The target was a phage head-tail adaptor from a marine sediment metagenome, possibly a single domain of the protein.

Target sequence: MGISTRFLNRDVEVKRLTYSGTPKKGVFGVVATFKGYLRPLTEVQASANGFQFGQGFSLLADESADIKESDEITIEGKKYKVQGVANHDRGGLQHKRAILSLPEKQ

Starting antibody Fv, with VH and VL each numbered sequentially: VH: EVQLVESGGGLVQPGGSLRLSCAASGFTISDYSIHWVRQAPGKGLEWVAEFDPDDDDTYYADSVKGRFTISADTSKNTAYLQMNSLRAEDTAVYYCARDVLRVGPSGIVRALQYWGQGTLVTVSS VL: DIQMTQSPSSLSASVGDRVTITCRASQSIDYALAWYQQKPGKAPKLLIYSASTLQSGVPSRFSGSRSGTDFTLTISSLQPEDFATYYCQQTDSDSWTFGQGTKVEIK

Every structure and effect reported here rested on a computational prediction of the interface, and nothing was measured.

## Variant 1: VH 32

VH p.Tyr32Arg replaced a CDR-H1 tyrosine that grazed target Arg90. The variant ranked far lower than the parent sequence, which was kept. No reliable complex was predicted, but repulsion between the new arginine and target Arg90 was a plausible cause.

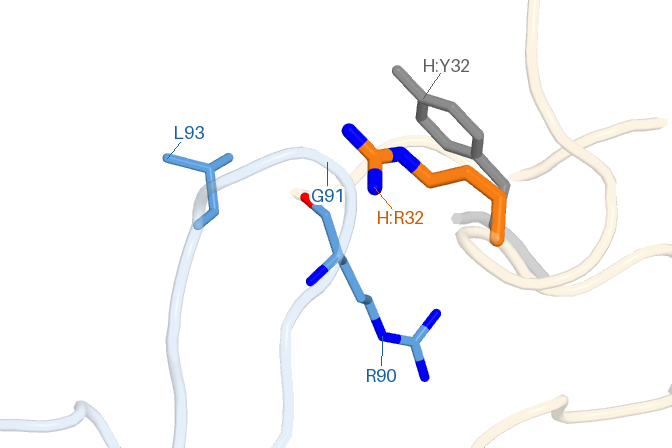
VH p.Tyr32Arg is overlaid on the parent pose near target Arg90, Gly91 and Leu93, with the old side chain gray, the new one orange and target residues blue. Throughout, dashed lines are the polar contacts of just the one model drawn; the text goes by what most predictions agree on, which may be fewer bonds.

## Variant 2: VH 52

VH p.Asp52Glu lengthened a CDR-H2 aspartate that formed salt bridges with target Arg39 and Arg90. The ranking was essentially unchanged, and the mutation was not retained. In a shifted pose, the glutamate paired with target Arg6 and Arg39 and hydrogen-bonded to Tyr37, while VH Asp57 and Arg110 lost hydrogen bonds. The longer acid apparently traded one set of contacts for a comparable one.

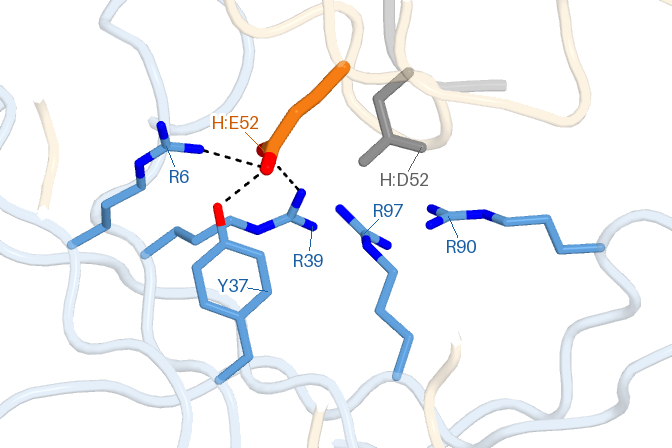
VH p.Asp52Glu is shown with target Arg6, Tyr37, Arg39, Arg90 and Arg97.

## Variant 3: VH 32 and VL 92

This variant combined VH p.Tyr32Asn/VL p.Asp92Val. The tyrosine lay at the edge of target Arg90, while the CDR-L3 aspartate packed against target Phe7, hydrogen-bonded to the Leu8 backbone and formed a salt bridge with Arg10. The pair was expected to hurt binding and was dropped. Its pose was uncertain. Valine could not supply the aspartate's polar contacts, although losing the aromatic ring may also have mattered.

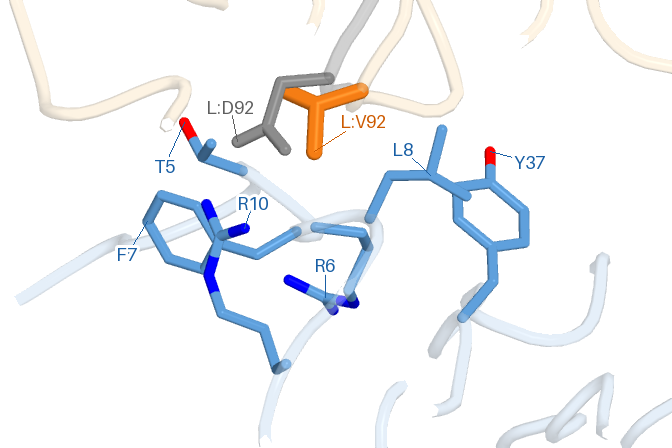
VL p.Asp92Val is overlaid on the parent pose beside target Arg6, Phe7, Leu8 and Arg10.

## Variant 4: VL 28 and 92

VL p.Ser28Gly/p.Asp92Glu altered a CDR-L1 serine with no consistent target contact and the same aspartate beside target Phe7, Leu8 and Arg10. A predicted loss followed, leaving the parent sequence in place. No dependable pose emerged. Because the charge was preserved, side-chain length at VL 92 may have mattered, or the glycine may have loosened its loop.

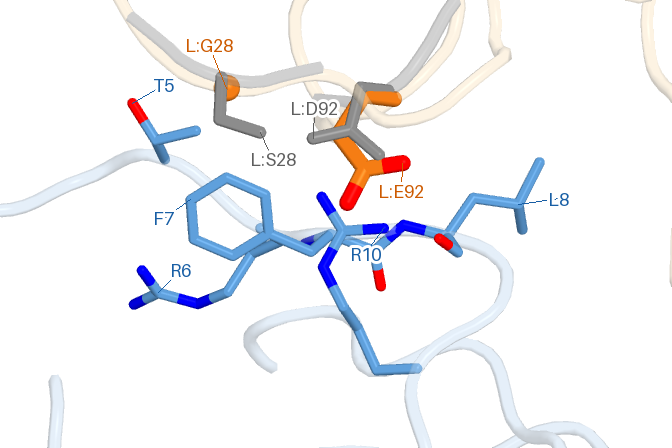
VL p.Ser28Gly/p.Asp92Glu is overlaid on the parent pose with target Arg6, Phe7, Leu8 and Arg10.

## Variant 5: VH 57 and 108

In VH p.Asp57Arg/p.Ile108Val, the CDR-H2 aspartate had contacted target Gln45 and formed a salt bridge with Arg97. The CDR-H3 isoleucine had packed against target Leu8, Gly36 and Tyr37, with a backbone hydrogen bond to Asn9. The variant ranked higher and became the parent sequence.

VH Arg57 lay against target Arg39 and Thr42 and hydrogen-bonded to the Pro40 backbone, despite the like charge of Arg39. VH Val108 kept the Leu8, Tyr37 and Asn9 contacts, and VH Arg102 and Val103 gained packing on target Leu93 and Leu60, respectively. CDR-H3 may have seated better, but neither mutation could be credited alone.

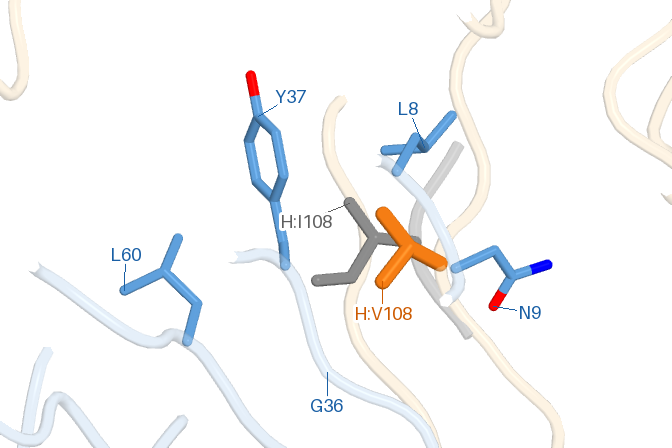
VH p.Ile108Val is shown with target Leu8, Asn9, Gly36, Tyr37 and Leu60.

## Variant 6: VH 53 and VL 30

VH p.Pro53Ser/VL p.Asp30Pro changed a proline that now only brushed target Arg90 and an aspartate in slight contact with target Asn9 and Lys35. The predicted effect was neutral, and the parent sequence stood. The serine made no stable contact, and the new proline grazed target Arg10, suggesting that both positions were peripheral.

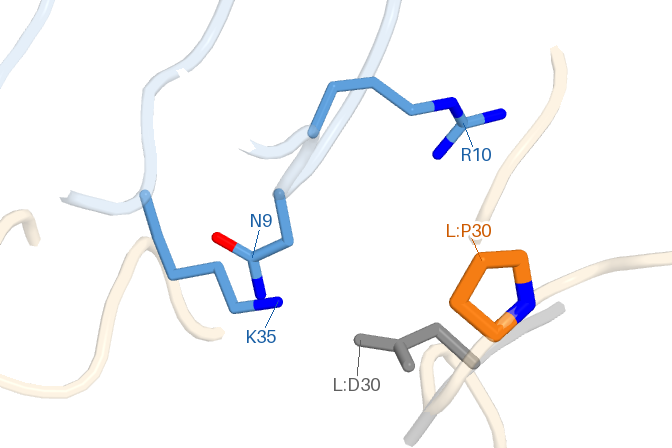
VL p.Asp30Pro is shown near target Asn9, Arg10 and Lys35.

## Variant 7: VH 31 and 59

Before VH p.Asp31Ser/p.Tyr59Trp, the aspartate made a backbone hydrogen bond to target Arg90 and packed on Gly91, and the tyrosine rested against target Arg6. The variant ranked level with the parent sequence and was set aside. The serine made only marginal contact, whereas the tryptophan covered target Thr5 as well as Arg6. These changes may have offset each other.

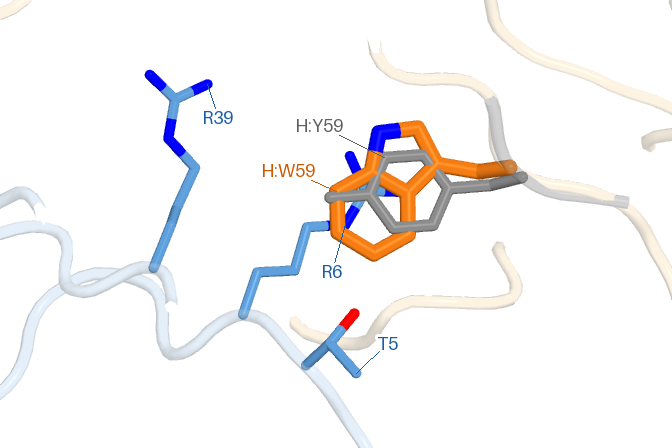
VH p.Tyr59Trp is shown with target Thr5, Arg6 and Arg39.

## Variant 8: VH 54 and 57

VH p.Asp54Glu/p.Arg57Lys preserved both charges. The aspartate lightly touched target residues including Arg39, Leu60, Arg90 and Arg97, and the arginine engaged target Arg39, Pro40 and Thr42. The predicted loss was large, and the pair was discarded. Without a credible pose, the cause remained open: lysine may have failed to reproduce the packing and hydrogen bonding of the flat guanidinium group, or glutamate may have crowded the loop.

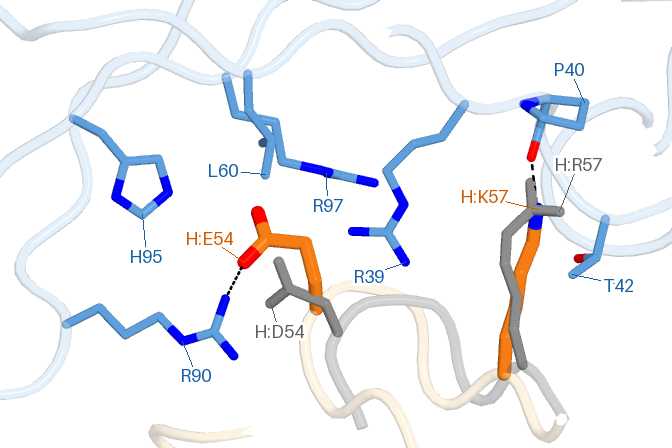
VH p.Asp54Glu/p.Arg57Lys is shown with target Arg39, Pro40, Thr42, Arg90 and Arg97.

## Variant 9: VL 32 and 91

VL p.Ala32Val/p.Thr91Lys enlarged two residues that barely reached target Leu8. No appreciable change was predicted, so neither was carried forward. Both new side chains packed against Leu8, but VH Ser33 and Asp52 lost polar contacts with target Arg90, and VH Glu50 lost its salt bridge with target Arg6. Those losses may have cancelled the added packing.

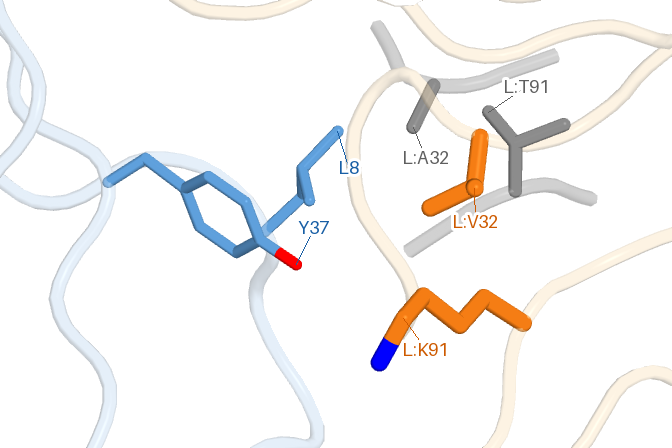
VL p.Ala32Val/p.Thr91Lys is shown beside target Leu8 and Tyr37.

## Variant 10: VH 101

VH p.Leu101Ile moved the branch point of a CDR-H3 side chain that packed against target Tyr37 and Arg90. It ranked lower, and leucine was kept. The isoleucine lost Tyr37 and only skimmed Arg90. Branching nearer the backbone probably left too little bulk at the tip to span both residues.

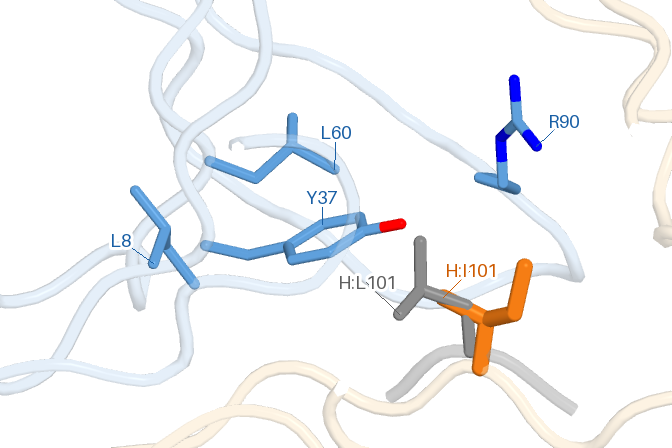
VH p.Leu101Ile is shown with target Leu8, Tyr37, Leu60 and Arg90.

## Variant 11: VH 108

VH p.Val108Pro replaced the valine that packed on target Leu8 and Tyr37 and made a backbone hydrogen bond to Asn9. The mutation was expected to hurt substantially and was rejected. The complex could not be modelled with confidence. Proline lacks a backbone NH and restricts the main chain, so it probably disrupted the pairing with the target strand at Asn9.

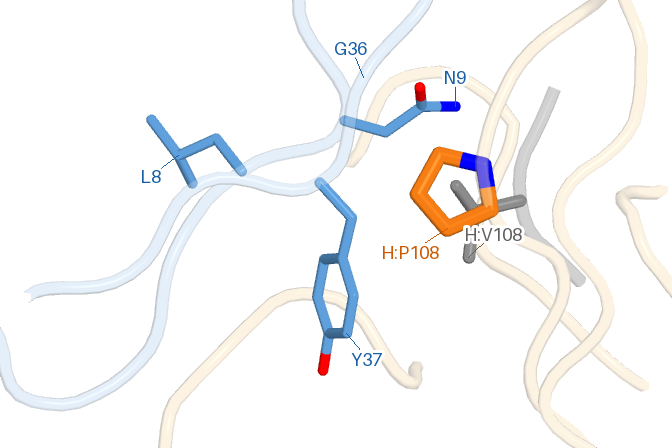
VH p.Val108Pro is shown with target Leu8, Asn9, Gly36 and Tyr37.

## Variant 12: VH 101

VH p.Leu101Tyr substituted an aromatic residue for the leucine against target Tyr37 and Arg90. This gave a predicted gain and a new parent sequence. The tyrosine retained both packing contacts and added a hydrogen bond to target Arg39, although VH Val103 lost its packing on target Leu60. Together with the isoleucine result, this suggested that the site rewarded reach and, among its arginines, a polar tip.

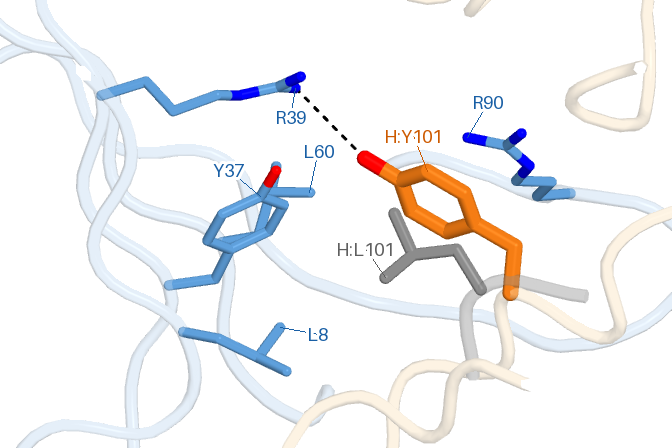
VH p.Leu101Tyr is shown with target Tyr37, Arg39, Leu60 and Arg90.

## Variant 13: VH 55 and 108

VH p.Asp55Glu/p.Val108Leu lengthened two side chains. The aspartate had a hydrogen bond to target Gln45 and a salt bridge with Arg97, while the valine engaged target Leu8, Asn9 and Tyr37. The variant ranked below the parent sequence and was not adopted. The glutamate kept the salt bridge but moved its hydrogen bond to the target Thr42 backbone, the leucine kept the valine's contacts, and VL Asp94 lost a hydrogen bond to target Ser4. These modest differences did not clearly explain the result.

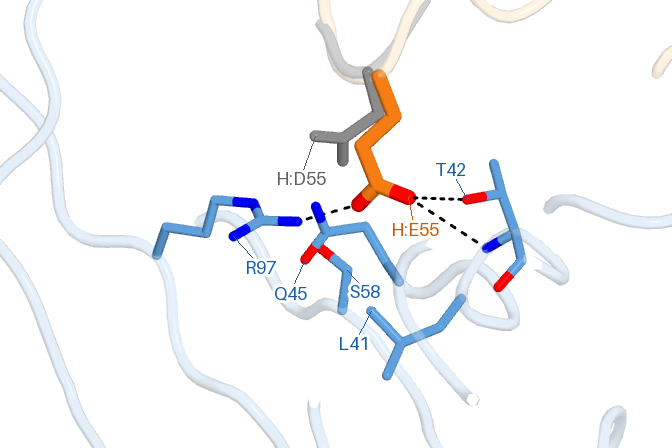
VH p.Asp55Glu is shown with target Thr42, Gln45, Ser58 and Arg97.

## Variant 14: VH 33 and VL 92

VH p.Ser33Gly/VL p.Asp92Arg removed a serine side chain that grazed target Arg90 and reversed the charge of the aspartate paired with target Arg10. The outcome was a predicted loss, and both original residues stayed. The glycine had no lasting contact, and the arginine packed on target Leu8 without a salt bridge. VH Asp52 and Asp55 also lost their pairings with target Arg90 and Arg97, respectively. Charge reversal was a likely contributor, though it was not tested alone.

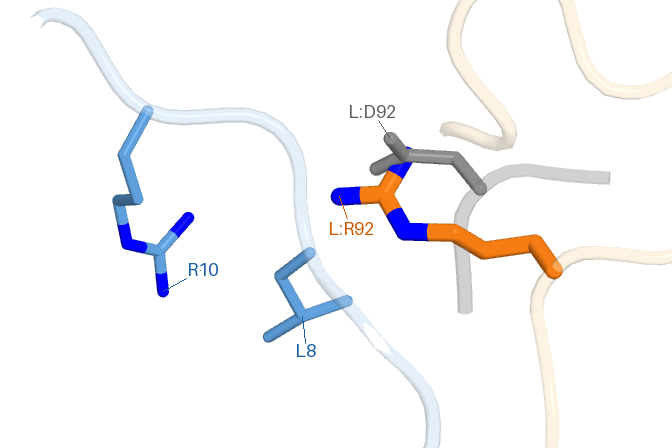
VL p.Asp92Arg is shown with target Leu8 and Arg10.

## Variant 15: VH 54 and VL 93

VH p.Asp54Pro/VL p.Ser93Asp removed one acid and introduced another. The aspartate had by now formed salt bridges with target Arg39 and Arg97, whereas the serine barely touched target Arg6. The combination was expected to help and became the parent sequence.

VH Pro54 packed against target Arg90, and VL Asp93 formed a salt bridge with target Arg39 and a hydrogen bond to Tyr37. VH Asp55 gained a salt bridge with target Arg39 and VL Asp94 one with target Arg6, as VH Asp52 and Glu50 lost theirs with those residues. Better-placed charge or a stiffer CDR-H2 could have accounted for the gain.

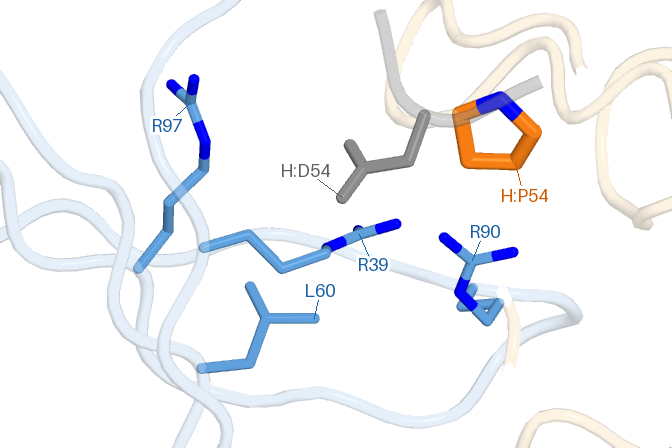
VH p.Asp54Pro is shown with target Arg39, Leu60, Arg90 and Arg97.

## Variant 16: VH 103 and VL 30

VH p.Val103Ile/VL p.Asp30Tyr enlarged a valine packed against target Leu60, Ala61 and His95 and an aspartate that brushed target Asn9. The variant ranked lower, so the parent sequence was retained. The isoleucine kept the same partners, the tyrosine packed on target Arg10 and hydrogen-bonded to Glu76, and VH Asp55 lost a backbone hydrogen bond to target Gln45. With contacts mostly preserved or added, the reason was unclear.

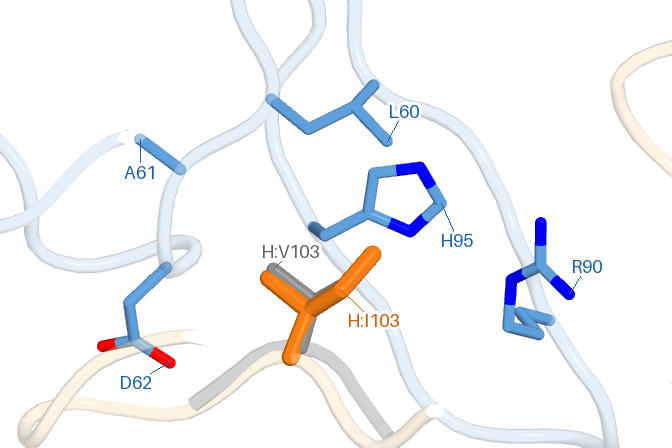
VH p.Val103Ile is shown with target Leu60, Ala61, Asp62, Arg90 and His95.

## Final design and target preferences

The best design was variant 15, carrying VH p.Asp54Pro/p.Asp57Arg/p.Leu101Tyr/p.Ile108Val and VL p.Ser93Asp. It ranked far higher than the starting Fv, and its interface was predicted with moderate confidence.

Final sequence: VH: EVQLVESGGGLVQPGGSLRLSCAASGFTISDYSIHWVRQAPGKGLEWVAEFDPPDDRTYYADSVKGRFTISADTSKNTAYLQMNSLRAEDTAVYYCARDVYRVGPSGVVRALQYWGQGTLVTVSS VL: DIQMTQSPSSLSASVGDRVTITCRASQSIDYALAWYQQKPGKAPKLLIYSASTLQSGVPSRFSGSRSGTDFTLTISSLQPEDFATYYCQQTDDDSWTFGQGTKVEIK

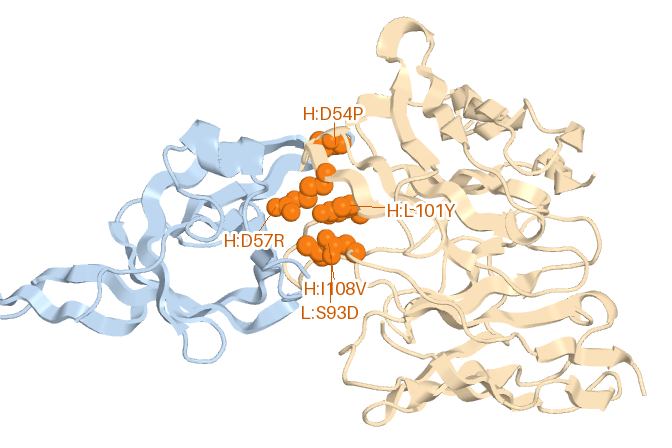
The final complex is shown with the target pale blue, the Fv pale orange and side chains that differ from the start as orange spheres.

The predictions favored short acids facing the target's arginines: VH Asp52 at Arg90, VH Asp55 at Arg39 and Arg97, VL Asp93 at Arg39, and VL Asp92 and Asp94 at Arg6. Negative charge was not needed throughout, since gains included VH Pro54 against target Arg90 and VH Arg57 reaching the target Pro40 backbone, each introduced alongside another mutation.

In CDR-H3, the clearest preference was tyrosine at VH 101, packing on target Arg90 and hydrogen-bonding to Arg39. Compact hydrophobic residues suited VH 103, against target Leu60, Ala61 and His95, and VH 108, against target Leu8 and Tyr37 with its backbone free to bond to Asn9.

The predictions disfavored arginine at VH 32, isoleucine at VH 101 and proline at VH 108. Every variant that replaced VL Asp92 also ranked lower, though each carried a second mutation. No variant that lengthened an aspartate to glutamate ranked higher, so conserving charge was no assurance of an equivalent fit.